# Side-chain swaps in an antibody Fv against MutS

A glutamate on a helix, lying beside a hydrophobic patch, was the most distinctive residue of the site. The target was the DNA mismatch repair protein MutS from an Erysipelotrichaceae bacterium, possibly a single domain of it. All structures and effects on binding came from computation, not experiment.

Target sequence: MIETIDLHQLTRKEAEFVLNFRINAMPSSVREIVVIHGYHNGIKLRGYVRNVYAHPRVIQKIASTNPGETIFQLKK

Starting Fv: VH: EVQLVESGPGLVKPSETLSLTCTVSRFSSGITIWTWIRQPPGKGLEWIGGIFIIGTTRYSSWAKSRVTISVDTSKNQFSLKLSSVTAADTAVYYCARKEYTPTRWTGAFDLWGQGTLVTVSS VL: DIQMTQSPSSLSASVGDRVTITCQSIKSIRKSNVGWYQQKPGKAPKLLIYEASKLESGVPSRFSGSGSGTDFTLTISSLQPEDFATYYCAGSLGIFGRTTFGQGTKVEIK

Predicted starting complex, target first:
Amino acid sequence: MIETIDLHQLTRKEAEFVLNFRINAMPSSVREIVVIHGYHNGIKLRGYVRNVYAHPRVIQKIASTNPGETIFQLKK
Amino acid sequence: EVQLVESGPGLVKPSETLSLTCTVSRFSSGITIWTWIRQPPGKGLEWIGGIFIIGTTRYSSWAKSRVTISVDTSKNQFSLKLSSVTAADTAVYYCARKEYTPTRWTGAFDLWGQGTLVTVSS
Amino acid sequence: DIQMTQSPSSLSASVGDRVTITCQSIKSIRKSNVGWYQQKPGKAPKLLIYEASKLESGVPSRFSGSGSGTDFTLTISSLQPEDFATYYCAGSLGIFGRTTFGQGTKVEIK
Repeated sequence: MIETIDLHQLTRKEAEFVLNFRINAMPSSVREIVVIHGYHNGIKLRGYVRNVYAHPRVIQKIASTNPGETIFQLKK
Repeated sequence: EVQLVESGPGLVKPSETLSLTCTVSRFSSGITIWTWIRQPPGKGLEWIGGIFIIGTTRYSSWAKSRVTISVDTSKNQFSLKLSSVTAADTAVYYCARKEYTPTRWTGAFDLWGQGTLVTVSS
Repeated sequence: DIQMTQSPSSLSASVGDRVTITCQSIKSIRKSNVGWYQQKPGKAPKLLIYEASKLESGVPSRFSGSGSGTDFTLTISSLQPEDFATYYCAGSLGIFGRTTFGQGTKVEIK
């Protein structure tokens, strides 16, 4: 099951809160998240999502072919 | 059942500050944006701004220079201050909730107060 | 801020009519950031449709929403006496983005 989390126009602090809230509530059937963070206007948020954000359930991060998106792979 | 109730003076003099409080019967631990929306007589709805529980705010571009929205979680309240009011600020003021839950991730204004009329007049 | 243009600004209809109200934005908006609201005189607005097309709990199934990108539609399939009200769309760019309401559509009895 694939979910989408739209962080567009959020601050890093807001994005962290949203990511934790969403991922903590996701059922085990969700195995993949498309994280939308933007590209040119979201460069700092993209760096945060790809290089800094961590959650115990996120086992891998994959750069999407869309530069405004990052894929999180989740464990059960 | 969650309820929102606006309170504050119904009459404000020009150039002064409009100050309103919204009392919330139960505060949420989730993603909730506490919002002020107004409606001038005979006109449409106008979004003023909102405050996210972590303290960050967003304001409409027309209001940004004159508006402060704040939250007091210990009192289950959030507030609106709109400075330098004119007759154009006469409106019904609503507080409203924009909520995100695990089952409804859409951010809609699902709960509104009854509204309070504020008149700006000499 | 995004601009939301709602049309028509008013309409007259009879009970049983199909009513369509449109809302157009200059910028593309995700469906998850679009809602429709009903307001009766002297009352606060009431949420009808969220995520552009999902029905809020307790809202009759004659209400439906559709659209994507820049164009969104509210439809009332068979107008009832209690549906005479003013309807608003609202949109934002992101979950905590600035919100804009359309100017409203007043639905009146013919």

Numbering runs sequentially along each chain, not by an antibody scheme. Binder residues are marked heavy or light, and all others belong to the target.

At the start, the glutamate, Glu14, formed a salt bridge with heavy Arg58 and a hydrogen bond with heavy Thr56. The heavy loops covered the patch of Phe17, Val18 and Phe21, while light Arg30 paired with Asp6.

Design 1. Swapping heavy Pro102 to Val and light Leu93 to Ser left predicted binding essentially unchanged. Valine, another compact nonpolar residue, lay against Phe21 and Ala25 as proline had. The leucine had only grazed His8 and Gln9, and serine still grazed Gln9. Neither swap was kept.

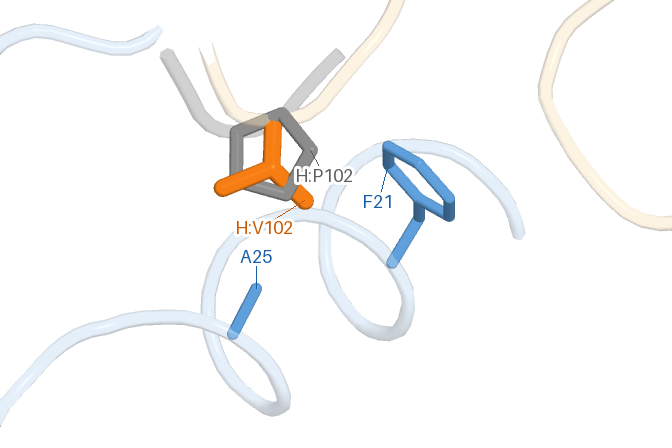
Heavy Pro102 to Val beside Phe21 and Ala25, with the old side chain gray, the new one orange and target residues blue. The close-ups each come from a single predicted structure, whose polar contacts are dashed; the text follows the consensus of the predictions, so the two can differ.

Design 2. Heavy Thr56 to Ser, heavy Trp105 to Tyr and light Ile95 to Leu together reduced predicted binding. Serine preserved the hydrogen bond to Glu14, but tyrosine lost the larger tryptophan's contacts with Val18, Phe21 and Arg22. Leucine kept Val18 and gave up Leu10. Poorer hydrophobic coverage was a likely cause.

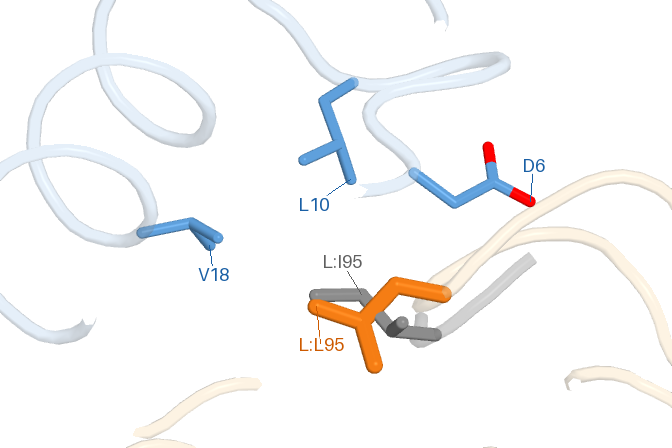
Light Ile95 to Leu, with Asp6, Leu10 and Val18.

Design 3. With heavy Tyr100 to Val and light Arg30 to Gly, predicted binding was reduced. Valine lost a faint contact with Phe21, and glycine removed the salt bridge to Asp6. Glycine may also have loosened its loop, but the two swaps' effects could not be separated.

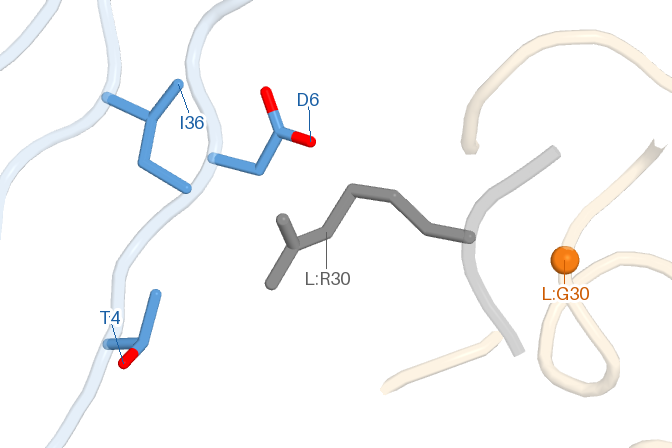
Light Arg30 to Gly, with Thr4, Asp6 and Ile36.

Design 4. Heavy Ile54 to Leu and heavy Trp105 to Ile greatly reduced predicted binding. The original isoleucine had rested on Lys13, Glu14 and Phe17, and the tryptophan on Val18, Phe21 and Arg22. The new complex could not be modelled reliably. Both replacements were hydrophobic, which suggested that shape or size mattered too.

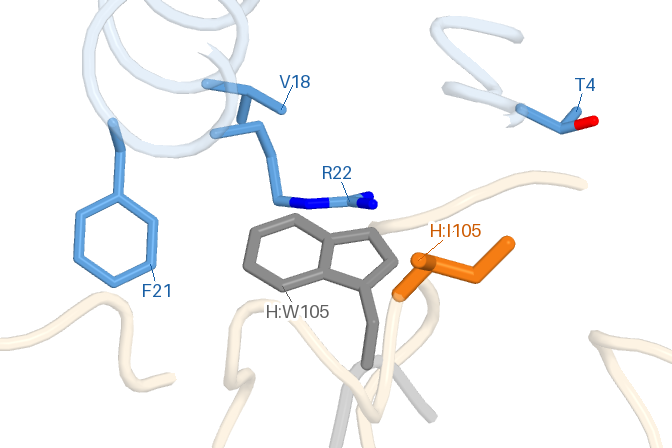
Heavy Trp105 to Ile, with Val18, Phe21 and Arg22.

Design 5. Combining heavy Ile54 to Tyr, heavy Arg58 to Met and light Leu93 to Tyr sharply reduced predicted binding. The Fv's placement became uncertain. Methionine could not reproduce arginine's salt bridge to Glu14 or its hydrogen bond to the Gln9 backbone, and either tyrosine may have crowded the interface.

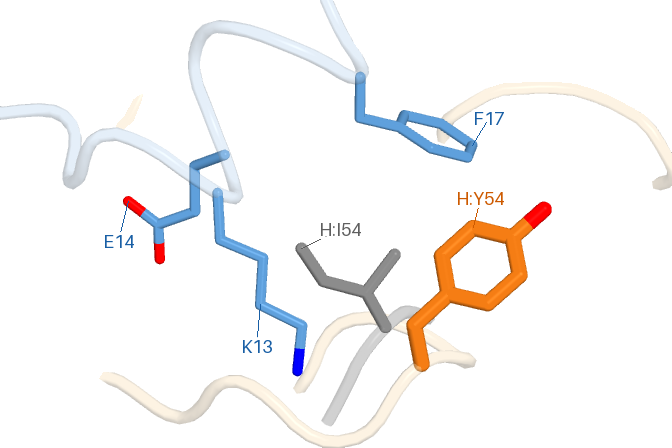
Heavy Ile54 to Tyr, laid onto the earlier design's pose, with Lys13, Glu14 and Phe17.

Design 6. After heavy Pro102 to Ile and light Arg30 to Asp, predicted binding was about the same. Isoleucine maintained the contacts with Phe21 and Ala25, whereas aspartate lost the salt bridge to Asp6. That bridge therefore appeared dispensable, unless the isoleucine compensated for it. The swaps were not retained.

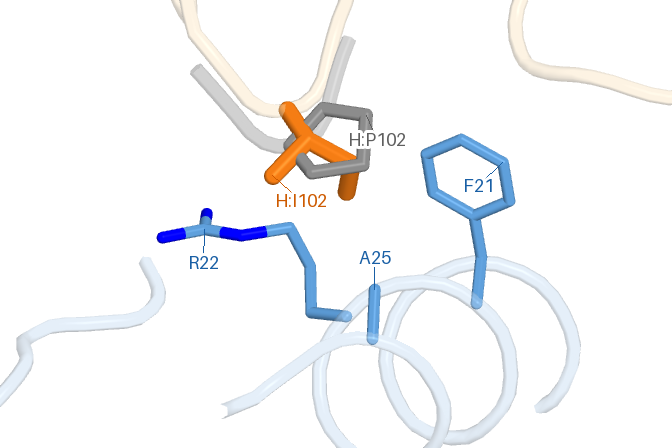
Heavy Pro102 to Ile, with Phe21, Arg22 and Ala25.

Design 7. Heavy Ile53 to Leu, light Arg30 to Leu and light Ile95 to Leu reduced predicted binding. The first swap lost Phe17, the second traded the Asp6 salt bridge for a glancing contact, and the third again lost Leu10. Leucine branches farther from the backbone than isoleucine and may have fitted these surfaces less well.

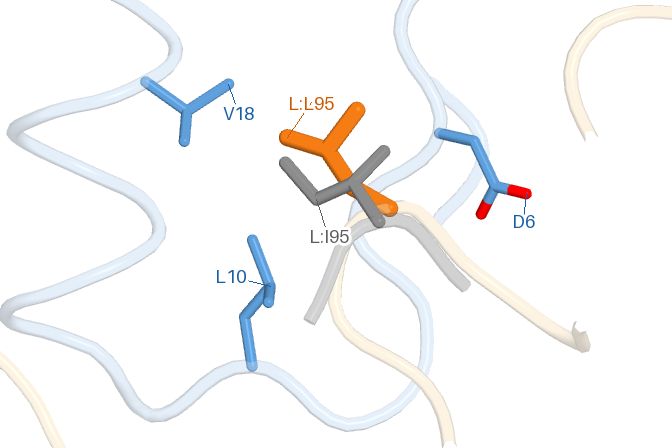
Light Ile95 to Leu near Asp6, Leu10 and Val18.

Design 8. With heavy Gly30 to Met, heavy Thr56 to Arg and light Ile95 to Phe, predicted binding was greatly reduced. No dependable model of the complex emerged. Each swap added bulk, so crowding was plausible near Phe17 and Phe21, at Glu14, or over Leu10 and Val18.

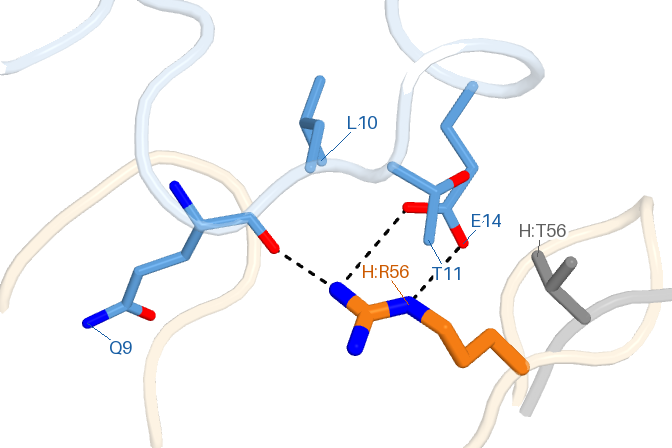
Heavy Thr56 to Arg, with Gln9, Leu10, Thr11 and Glu14.

Design 9. Heavy Ile53 to Gln and light Gly94 to Ser improved predicted binding. Glutamine still lay against Phe17. Serine settled against Gln9, whereas glycine had only brushed His8, and light Phe96 replaced light Ile95 on Val18. A small polar side chain plausibly suited this polar target loop, although neither swap was tested alone. This became the best design so far.

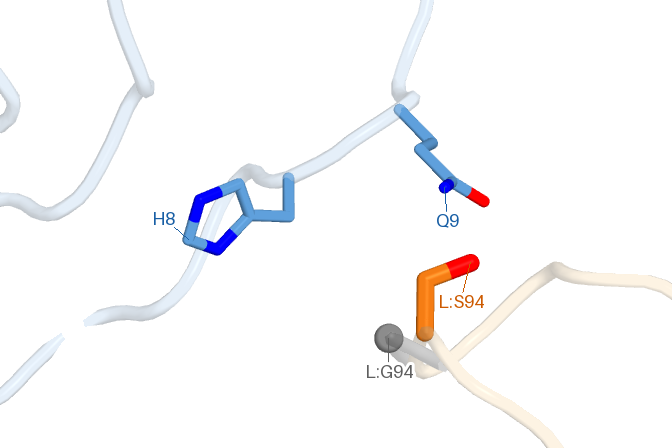
Light Gly94 to Ser, with His8 and Gln9.

Design 10. On that background, heavy Ile54 to Tyr, heavy Arg58 to Tyr and light Ser94 to Asp strongly reduced predicted binding. The new contacts could not be assigned with confidence. Removing the positive partner of Glu14 while adding a negative charge by Gln9 may have been unfavorable, as may placing a bulky ring against the helix.

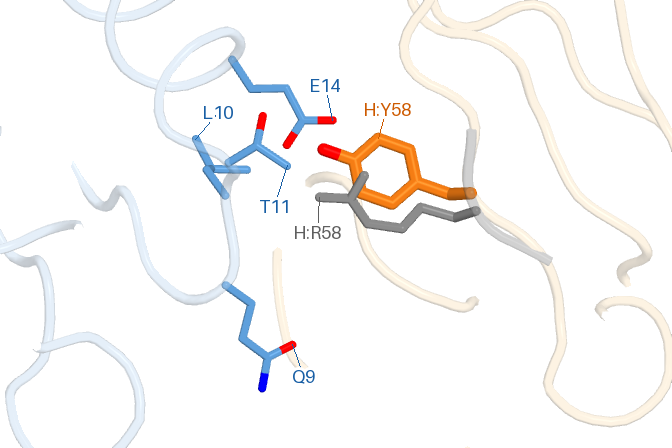
Heavy Arg58 to Tyr, laid onto the earlier design's pose, with Gln9, Leu10, Thr11 and Glu14.

Design 11. Swapping heavy Ile33 to Thr and light Arg30 to Tyr greatly reduced predicted binding. Tyrosine lay against Asp6 and His8 without a salt bridge. Neither residue at heavy position 33 made lasting target contact, yet heavy Ile31 lost Val18, heavy Gln53 lost Phe17 and heavy Pro102 lost Phe21. Heavy Ile33 may have supported these loops from within.

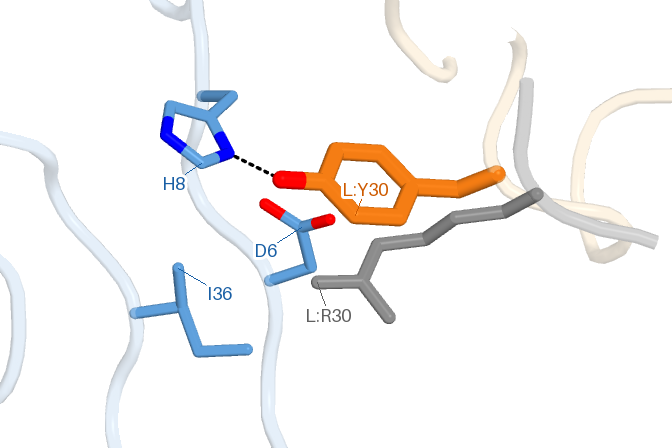
Light Arg30 to Tyr, with Asp6, His8 and Ile36.

Design 12. Heavy Pro102 to Ala, light Arg30 to Trp and light Phe96 to Tyr reduced predicted binding. Alanine no longer reached Phe21 or Ala25, tryptophan replaced the Asp6 salt bridge with a hydrogen bond, and tyrosine lost contact with Glu14. Heavy Arg58 also released the Gln9 backbone and heavy Phe52 left Phe17, suggesting a broadly looser fit.

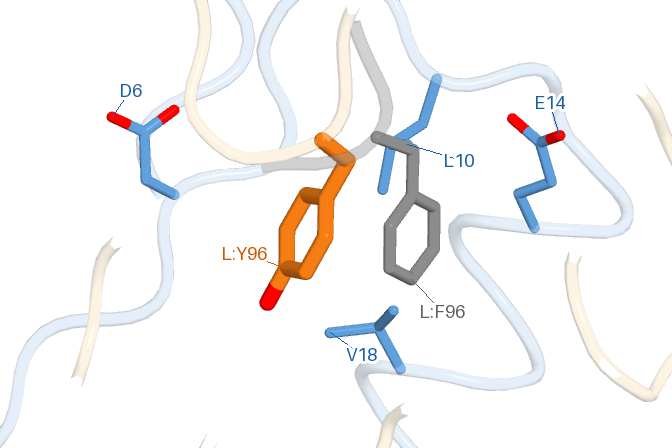
Light Phe96 to Tyr, with Asp6, Leu10, Glu14 and Val18.

Design 13. With heavy Tyr100 to Gln, heavy Gly107 to Asn and light Val34 to Phe, predicted binding was improved. Their own contacts did not explain this: glutamine only grazed Phe21, as tyrosine had, and the other positions stayed out of steady contact. Elsewhere, heavy Ile31 gained Arg22, light Ser94 gained His8 and light Ile95 regained Val18, while heavy Ile31 lost Phe17, heavy Pro102 lost Phe21 and heavy Trp105 lost Val18. The loops may have shifted. All three swaps were carried forward into the best design so far.

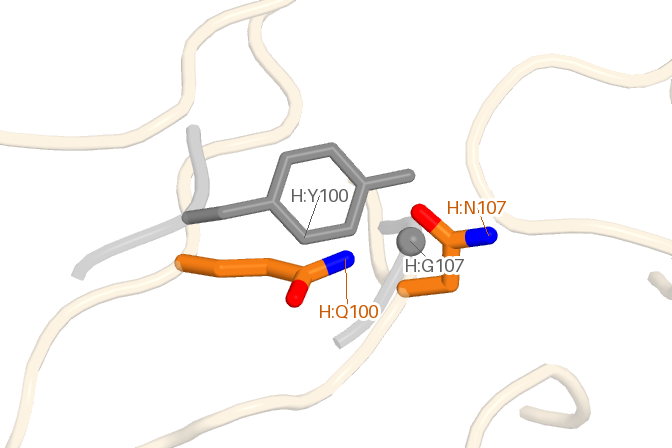
Heavy Tyr100 to Gln and heavy Gly107 to Asn, with no target residue close enough to draw.

Design 14. Heavy Thr56 to Arg, heavy Gln100 to His and light Phe96 to Tyr sharply reduced predicted binding. The Fv could not be placed reliably. Both the threonine and the phenylalanine had touched Glu14, so larger residues may not have fitted there, despite arginine's complementary charge.

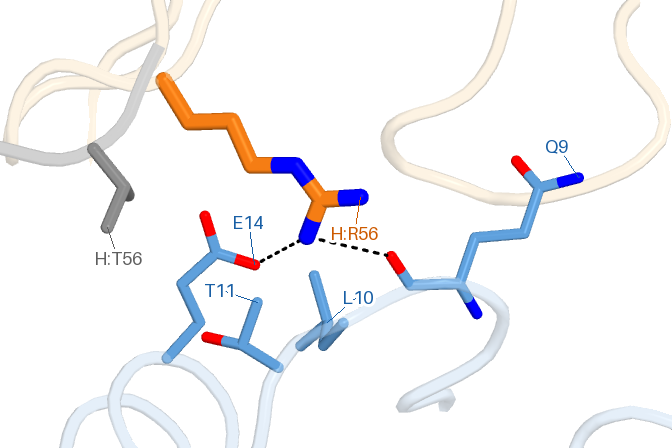
Heavy Thr56 to Arg near Gln9, Leu10, Thr11 and Glu14.

Design 15. After heavy Ile31 to Asn, heavy Thr56 to Asn and light Ser94 to Glu, predicted binding was greatly reduced. The modelled arrangement was unreliable. A polar amide probably suited Val18 and Phe21 less well than isoleucine, and the other swaps may have disturbed the hydrogen bonds to Glu14 and Gln9.

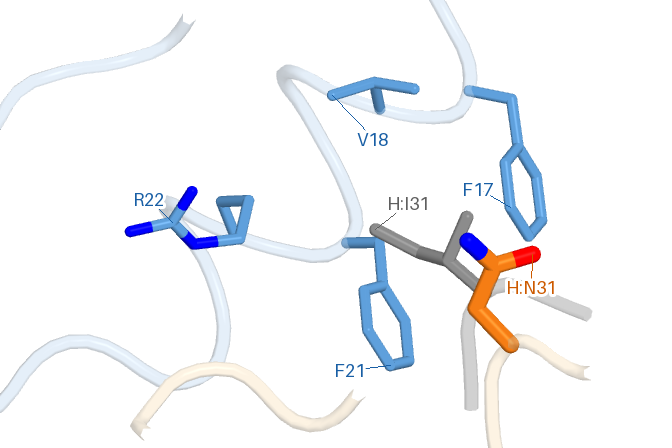
Heavy Ile31 to Asn, with Phe17, Val18, Phe21 and Arg22.

Design 16. Heavy Phe52 to Lys, heavy Ile54 to Val and heavy Trp105 to Glu strongly reduced predicted binding. No trustworthy complex resulted. The new charges could in principle have paired with Glu14 and Arg22, but they replaced rings covering Phe17 and Phe21, and valine offered less surface than isoleucine. Lost nonpolar packing was a likely explanation.

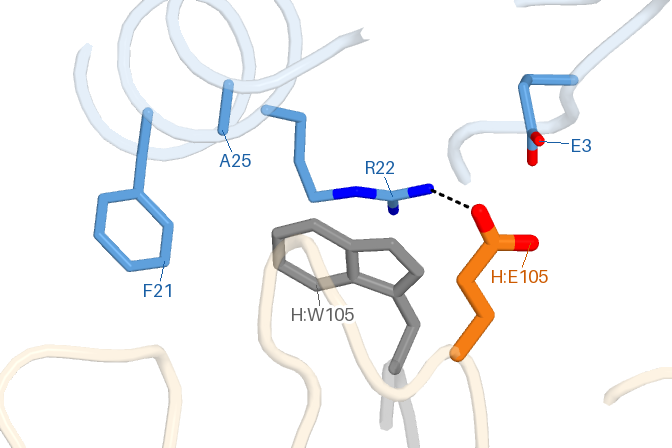
Heavy Trp105 to Glu, with Phe21, Arg22 and Ala25.

Design 13 was the best overall, with a confidently modelled interface and predicted binding greatly improved over the start. It carried heavy Ile53 to Gln, heavy Tyr100 to Gln, heavy Gly107 to Asn, light Val34 to Phe and light Gly94 to Ser.

Final Fv: VH: EVQLVESGPGLVKPSETLSLTCTVSRFSSGITIWTWIRQPPGKGLEWIGGIFQIGTTRYSSWAKSRVTISVDTSKNQFSLKLSSVTAADTAVYYCARKEQTPTRWTNAFDLWGQGTLVTVSS VL: DIQMTQSPSSLSASVGDRVTITCQSIKSIRKSNFGWYQQKPGKAPKLLIYEASKLESGVPSRFSGSGSGTDFTLTISSLQPEDFATYYCAGSLSIFGRTTFGQGTKVEIK

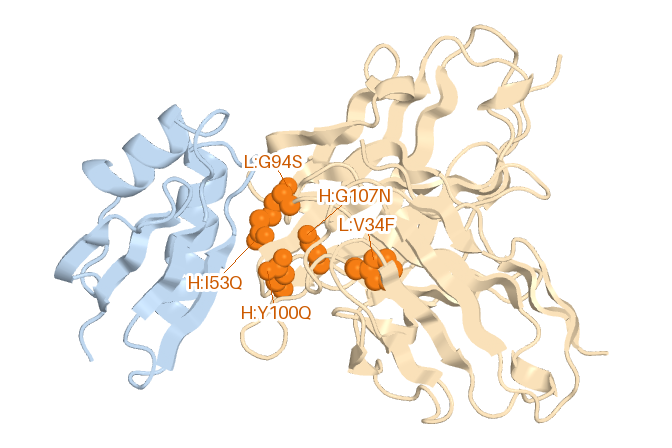
The whole final complex, with the target pale blue, the binder pale orange and side chains that differ from the start as orange spheres.

Because swaps always came in groups, preferences at single positions remained inferences. The predictions favored surrounding Glu14 with a positive charge from heavy Arg58, a small hydroxyl-bearing residue such as heavy Thr56, and close packing from heavy Phe52, heavy Ile54 and light Phe96. Over Leu10, Val18 and Phe21, they favored branched nonpolar residues, heavy Ile31 and light Ile95, and the broad ring of heavy Trp105. Small, polar light Ser94 suited His8 and Gln9.

There was more latitude at heavy position 102, which accepted valine or isoleucine, and at heavy position 53, which accepted glutamine. Light Arg30 remained the safer partner for Asp6, although one design lost it without a net cost. The predictions argued against adding bulk around Glu14, removing its salt bridge, replacing heavy Ile33 with threonine, or exchanging heavy Ile31, heavy Phe52 or heavy Trp105 for smaller or more polar side chains.